# Designing an antibody Fv against a DUF4164 family protein

The target is a DUF4164 family protein from Gammaproteobacteria, possibly a single domain of it.

Target sequence: MSNDTLDKLREELDDLGERLKRERDELQVKLNLAKLEAREEWDEAEHKWEHFRAKAARVGREAGEASKEVGAAARLLAEEVKEAYRRIRRLL

The binder is an antibody Fv that starts as: VH: QVQLVQSGAEVKKPGASVKVSCKASGYIYPLSKNGWFRQAPGQGLEWIGDIIPVFGDPNYNEIFKGKATMTADTSTNTAYMELSSLRSEDTAVYYCSRSYKGSNFGYWGQGTLVTVSS VL: DIQMTQRPDSLSASVGDRVTMSCKSSQSLLDSGINIDRLTWYQQKPGQPPKLLIYWSNIRHSGVPDRFSGSGSGTDFTFTISSLQPEDIATYYCQNSNRDTYTFGQGTKVEIK

Co-folded model of the target and the binder:
């Protein structure tokens, strides 16, 4: 994987992370008084978010092909977190 | 719904290793944790560690780091825990468990007795 | 690490009695973000694996009879059996359910007089 391609992957994951964090922060303030079902969905979403951050943090610390695989896993986790936030928003 | 079946009882000598398996059947929530616990005769429960099989990211109780090694094979829905350098104090029933939606251990295997004696 | 202390170590009661036991943690188990306490109660009968009864201090797991309940917050928690049944003879464990570590109390053994 070229340095330019790796740099673009890092930028993509950083952008995804920032957008997800903003949505997370918006939802988080509403959960203190939410119904049990929403709080359970949030707990699962936090699990996925935690793994997304861990995978994204590895991109750029590892050599090309390893970063490509970890980056692909991070993208999939980002989609799962987005979908989880949509479900939580419906429950609030 | 979820059933966990562990490998059979083992008798080991001090210094040996043992590998306990835990096969899951039924629906498995993709990000559920597989937890490992032990209970010495007449004693309470002790957490050894957990692993999320799809990520292979083990989290160990500090006192078991270097002693326990957890792995998982998602193609067979089987988790493994290996204990090295066994001592008589390691004699216990070892349990595997699967979390219900991430962090609540709601499914338990039948236990595996490991006896360490000289 | 978070240490969990249960009281009493054992108790003996008659069928139909209300039974209570306590669990104290060395640190708050409150997750203020979602306003829950990460405290779990298990039942363990002799020769059997533990059975999850209560999670988040007061939520009954699916299929758990209504006579089992949990209460408390922060560091002080209570588990109650409203009317003791013969099949409730067991040891009951509280557990810190923090995602980072899982520590158990030493257990409370419940026997029938």

The site is mostly helical, mixing acidic E40, D43, E44 and E50 with basic R39, K48 and K55 and hydrophobic L31, L36, W42 and L77. Target residues have no prefix, while binder residues take H: (heavy) or L: (light), numbered sequentially along each chain.

All structures and effects on binding here are computed, not measured in a laboratory. Each variant is built on and compared with the template, the best design so far.

## 1. H:G102F and L:Y55F

H:G102F with L:Y55F is expected to weaken binding. In CDR-H3, H:F102 trades a backbone hydrogen bond to E44 for packing against E44, H47 and K48. Framework residue L:F55 lacks the hydroxyl that bonds to E40. Either the added bulk or the missing hydroxyl could be responsible.

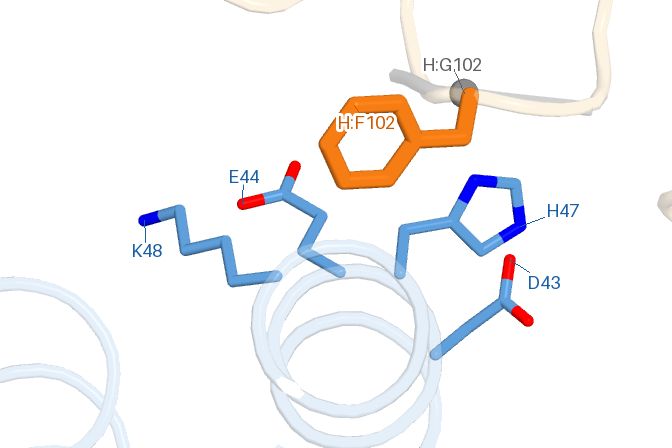
H:G102F near D43, E44, H47 and K48, with the old residue gray, the new one orange and the target blue. Only one of the repeated predictions is pictured each time, with dashes for its possible hydrogen bonds; some don't hold up in repeat predictions, and the text doesn't count them.

## 2. H:S103K and L:R38H

Once H:S103K and L:R38H are made, the predicted interaction is severely undermined. The binder cannot be placed reliably. In the template, H:S103 has no stable contact, whereas L:R38 in CDR-L1 pairs with D43. A shorter, mostly neutral histidine probably cannot replace that salt bridge.

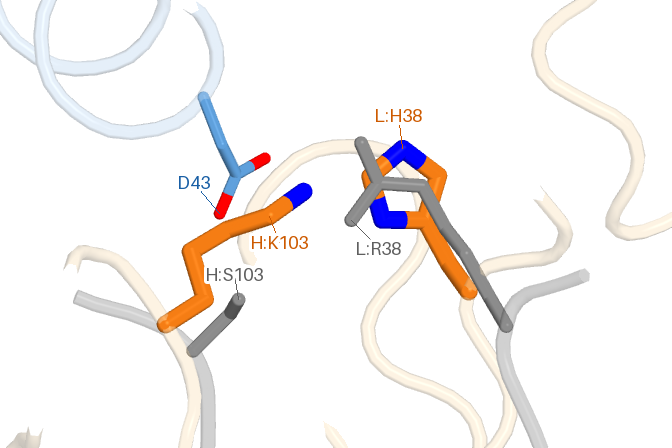
H:S103K and L:R38H, shown with D43.

## 3. H:K33L, H:K101L, H:G102D and L:G33Y

This mutant is predicted to bind far less avidly than the template, and no dependable pose emerges. Removing two lysines and adding an aspartate may create repulsion near D43 and E44, though no edit is tested alone.

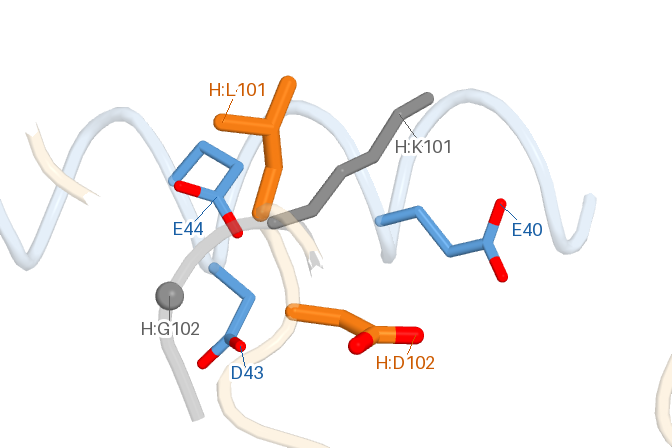
H:K101L and H:G102D laid onto the template's pose, near E40, D43 and E44.

## 4. H:K101R and L:G33T

H:K101R with L:G33T likely favors complex formation, and both edits enter the template. The old residues only graze the target. Now H:R101 forms a salt bridge with E41, while L:T33 hydrogen-bonds to Q28, rests against Q28 and W42, and bonds backbone to backbone with N32. Threonine's hydroxyl and methyl seem suited to this partly polar, partly aromatic patch.

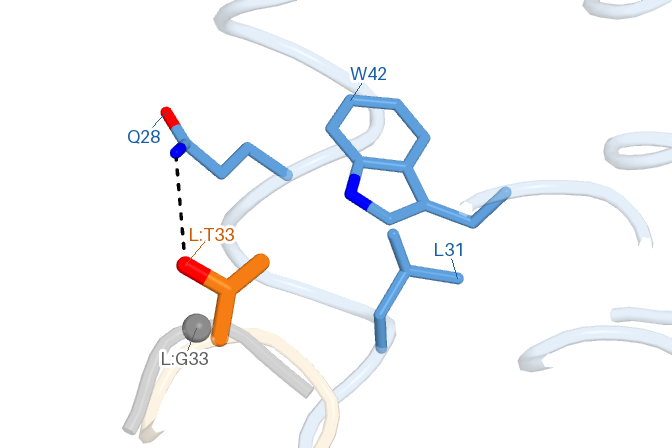
L:G33T beside Q28, L31 and W42.

## 5. H:I52L and H:G102P

H:I52L with H:G102P is expected to improve binding, and both are kept. H:L52 in CDR-H2 lies against H51, as isoleucine does. H:P102 exchanges the backbone bond to E44 for packing with E44 and H47. H:L31 gains contact with H47, while H:R101 loses E41. Proline may compensate for the lost bonds by stiffening the loop.

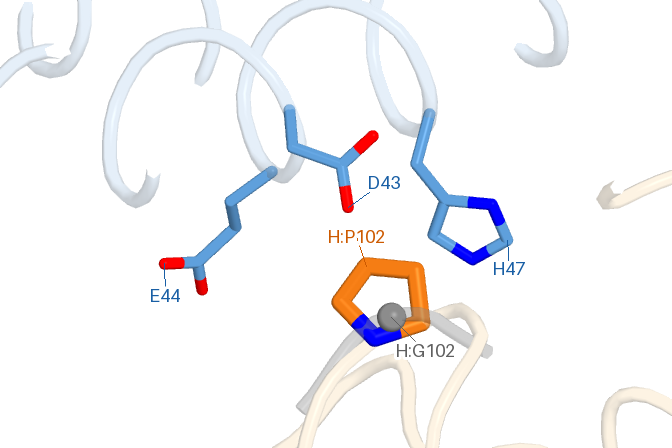
H:G102P beside D43, E44 and H47.

## 6. H:S103G and H:N104R

Once H:S103G and H:N104R are made, the modelled interaction is undermined. These CDR-H3 positions have little contact in the template, and H:R104 adds salt bridges to E40 and D43. However, H:L31 loses its packing with H47, and H:P102 with E44. New charge pairs may not repay a disturbed fit nearby.

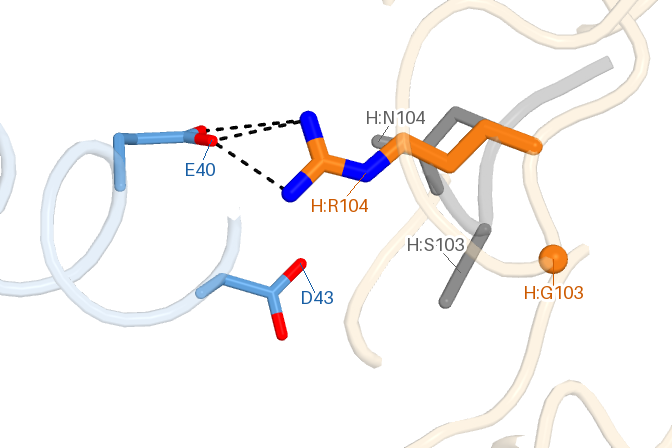
H:N104R and H:S103G with E40 and D43.

## 7. L:I34V and L:R99N

The L:I34V, L:R99N mutant should, by prediction, bind far less avidly than the template. Its placement is uncertain. In the template, L:I34 nestles against L31, R39 and W42, and L:R99 in CDR-L3 forms salt bridges with D43 and E50. Shortening both plausibly loosens two anchors together.

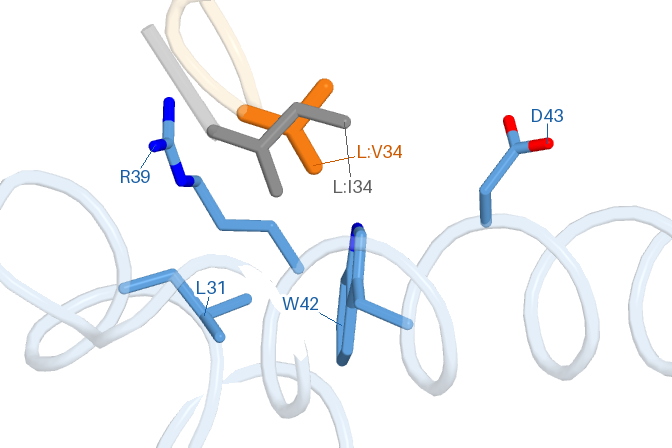
L:I34V with L31, R39, W42 and D43.

## 8. H:Y29P, H:P30I, H:L31F and H:P58T

These four edits likely favor complex formation, and all join the template. In CDR-H1, H:L31 contacts H47 and K48, whereas the larger H:F31 spans K48, L77 and E80. H:P29 gives up tyrosine's contact with E44, and H:I30 and H:T58 make no lasting contact. Nearby, H:F55 gains L76 and H:D57 gains a hydrogen bond and packing with H51. Broader packing may explain the improvement, but the credit belongs to the set.

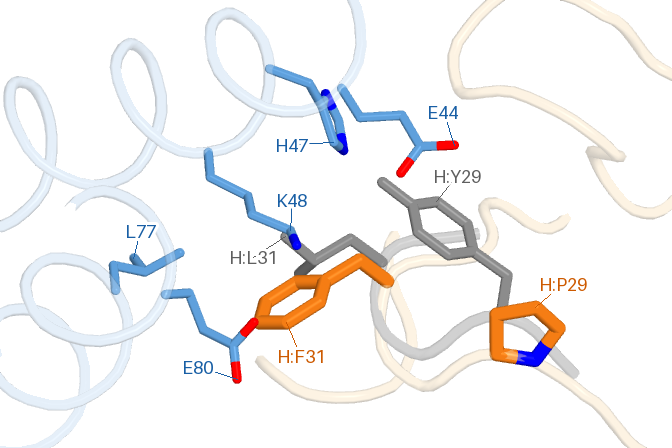
H:L31F and H:Y29P with E44, H47, K48, L77 and E80.

## 9. L:T33W and L:W56D

L:T33W with L:W56D is expected to weaken binding greatly, leaving no trustworthy pose. In CDR-L2, L:W56 covers L36, R39, E40 and D43, so aspartate would replace a broad ring with a negative charge beside two acids. L:W33 may also be too large for threonine's place by Q28 and W42.

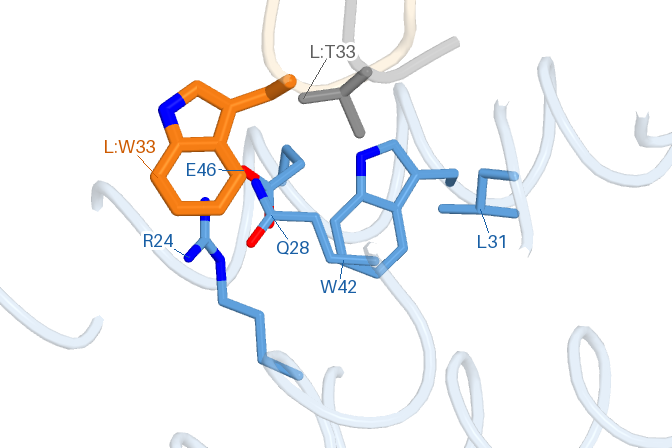
L:T33W laid onto the template's pose, near R24, Q28, L31, W42 and E46.

## 10. H:F31N, H:F55D, H:D57E and L:I59M

Once these edits are made, the computed interaction is much weaker. H:N31 contacts only H47 and K48. H:D55 bonds to H51 and K55 but abandons A73, L76 and L77. H:E57 pairs with K55 and R58 but leaves H51, and L:M59 retains L36. The new polar contacts apparently cannot replace two aromatic rings around L77.

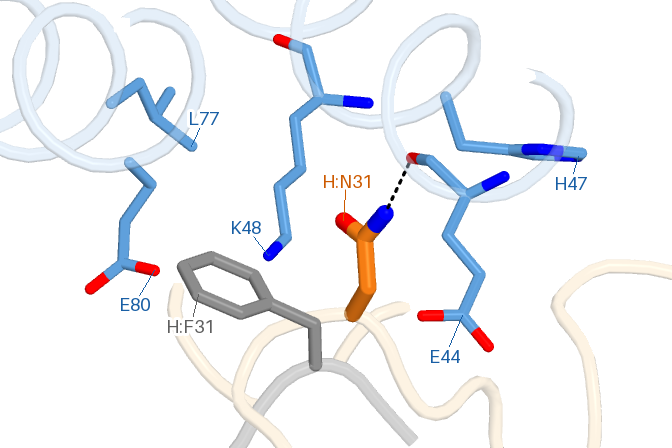
H:F31N with E44, H47, K48, L77 and E80.

## 11. H:D57T and L:Y55V

The H:D57T, L:Y55V mutant is predicted to bind much less avidly than the template. H:T57 still touches H51 but loses its hydrogen bond there and the salt bridge to K55. L:V55 no longer reaches E40. The H:F55 contact with L76 and the L:T33 bond to Q28 also disappear, suggesting a cost spread over both chains.

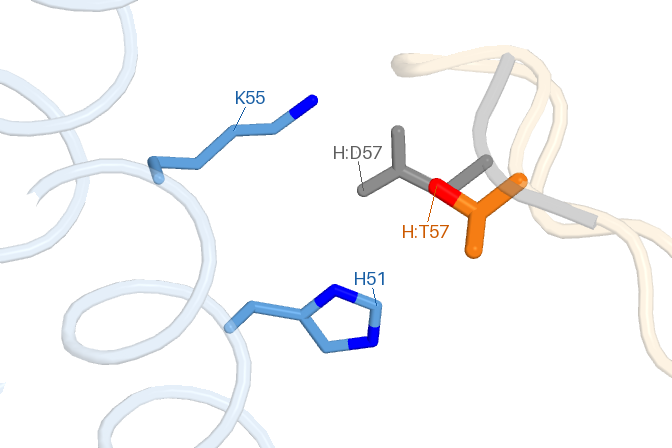
H:D57T beside H51 and K55.

## 12. H:F55N, L:I34V, L:I36K and L:R99N

These edits likely disfavor complex formation strongly, and the pose is unresolved. L:I36 only brushes R39 in the template, but H:F55N removes the ring covering A73, L76 and L77. Since L:I34V and L:R99N already fare poorly together in variant 7, the ring's share of the loss is unknown.

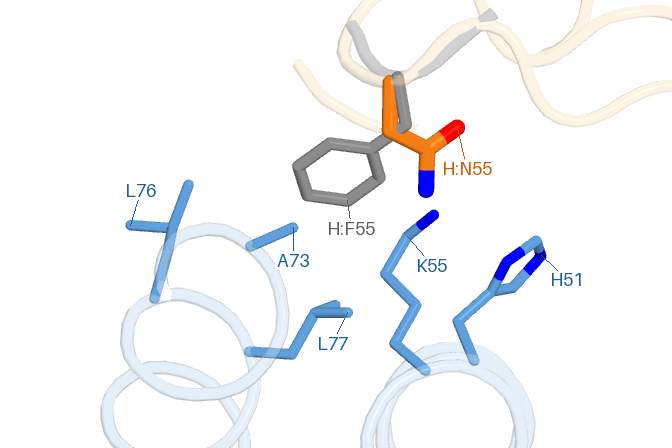
H:F55N laid onto the template's pose, near H51, K55, A73, L76 and L77.

## 13. H:L52I, H:N104R, L:R99W and L:Y102F

This set is expected to leave binding about as is, so the template stays. L:W99 replaces two salt bridges with a hydrogen bond to D43 and packing along E46, H47 and E50. H:R104 pairs with E40, while L:F102 stays out of contact. Packing with H51 fades at H:I52 and H:D57, so gains and losses may cancel.

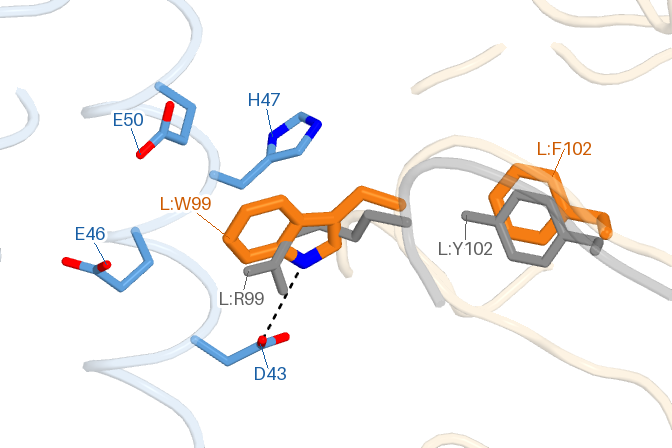
L:R99W and L:Y102F with D43, E46, H47 and E50.

## 14. H:F31L, H:L52I, L:I34L and L:H61L

Once these edits are made, the predicted interaction is weakened. H:L31 gains H47 but loses E80, H:I52 keeps H51, and L:L61 makes no stable contact. L:L34 adds D43 to isoleucine's contacts, yet neighboring L:N35 lets go of N32 and R39. The smaller H:L31 or a shifted CDR-L1 could account for the decline.

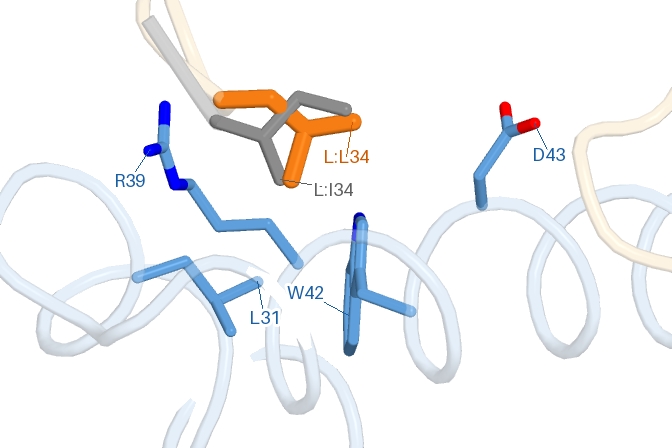
L:I34L with L31, R39, W42 and D43.

## 15. H:K33E and L:N35D

The H:K33E, L:N35D mutant should, as modelled, bind about as the template does, and is not adopted. H:E33 largely withdraws from H47. L:D35 keeps the backbone bond to R39 but stops packing against N32, and its loop loses hydrogen bonds to Q28 and N32. New packing of L:I34 with target L33 and of L:R99 with H47 may compensate.

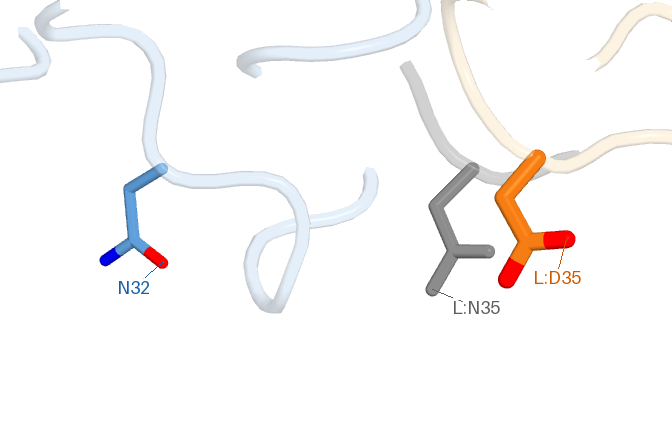
L:N35D beside N32.

## 16. L:T33I and L:R99W

L:T33I with L:R99W likely disfavors complex formation by a wide margin. The binder changes pose: L:I33 lies against K21 and R53 instead of Q28 and W42, and L:W99 against R53, A54 and A57. Because variant 13 tolerates L:R99W, suspicion falls on losing threonine's hydroxyl, although the accompanying edits differ.

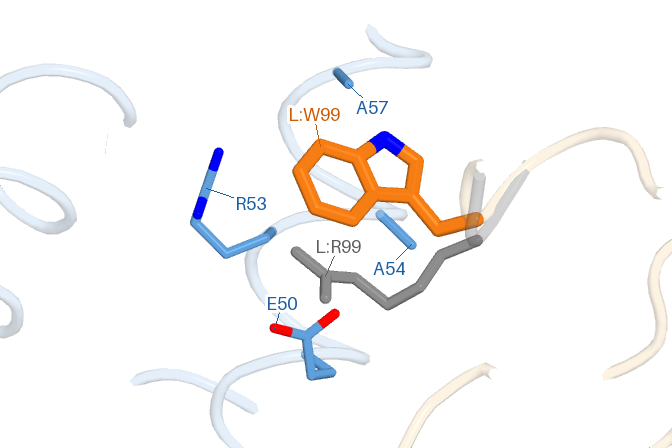
L:R99W near E50, R53, A54 and A57, with the old binder laid onto the new pose.

## What the target asks of a binder

The best design is variant 8, predicted to bind far better than the start, with a confidently modelled interface. It carries H:Y29P, H:P30I, H:L31F, H:I52L, H:P58T, H:K101R, H:G102P and L:G33T.

Final sequence: VH: QVQLVQSGAEVKKPGASVKVSCKASGYIPIFSKNGWFRQAPGQGLEWIGDILPVFGDTNYNEIFKGKATMTADTSTNTAYMELSSLRSEDTAVYYCSRSYRPSNFGYWGQGTLVTVSS VL: DIQMTQRPDSLSASVGDRVTMSCKSSQSLLDSTINIDRLTWYQQKPGQPPKLLIYWSNIRHSGVPDRFSGSGSGTDFTFTISSLQPEDIATYYCQNSNRDTYTFGQGTKVEIK

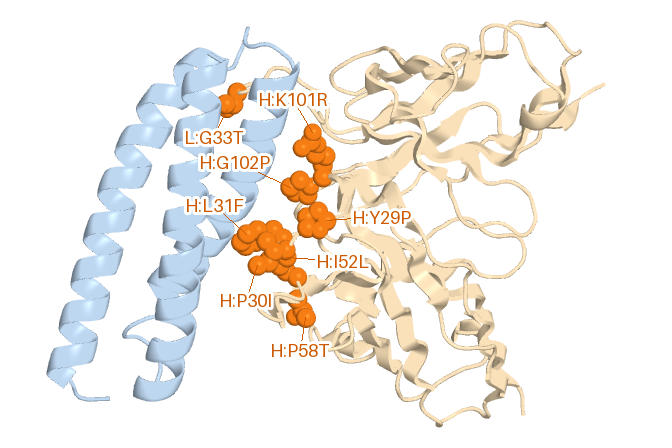
The final complex, with the target pale blue, the binder pale orange and side chains that differ from the start as orange spheres.

Edits always come in groups here, so preferences at single positions are inferences. The predictions favor aromatic H:F31 and H:F55 around L77, broad L:W56 over L36 and R39, and hydrophobic L:I34 against L31 and W42. Compact residues suit two other spots: H:P102 by E44 and H47, and hydroxyl-bearing L:T33 by Q28.

Around this packing, the predictions favor matched polar partners. H:R101 pairs with E40 and E44 in the final design, L:R38 with D43, L:R99 with D43 and E50, and H:D57 with K55, while L:Y55 hydrogen-bonds to E40.

They disfavor swapping interface aromatics for small polar residues, placing acids against the acidic stretch from E40 to E44, and shortening L:I34 and L:R99 together. Extra salt bridges bring no predicted gain in the variants that also give up several packing contacts.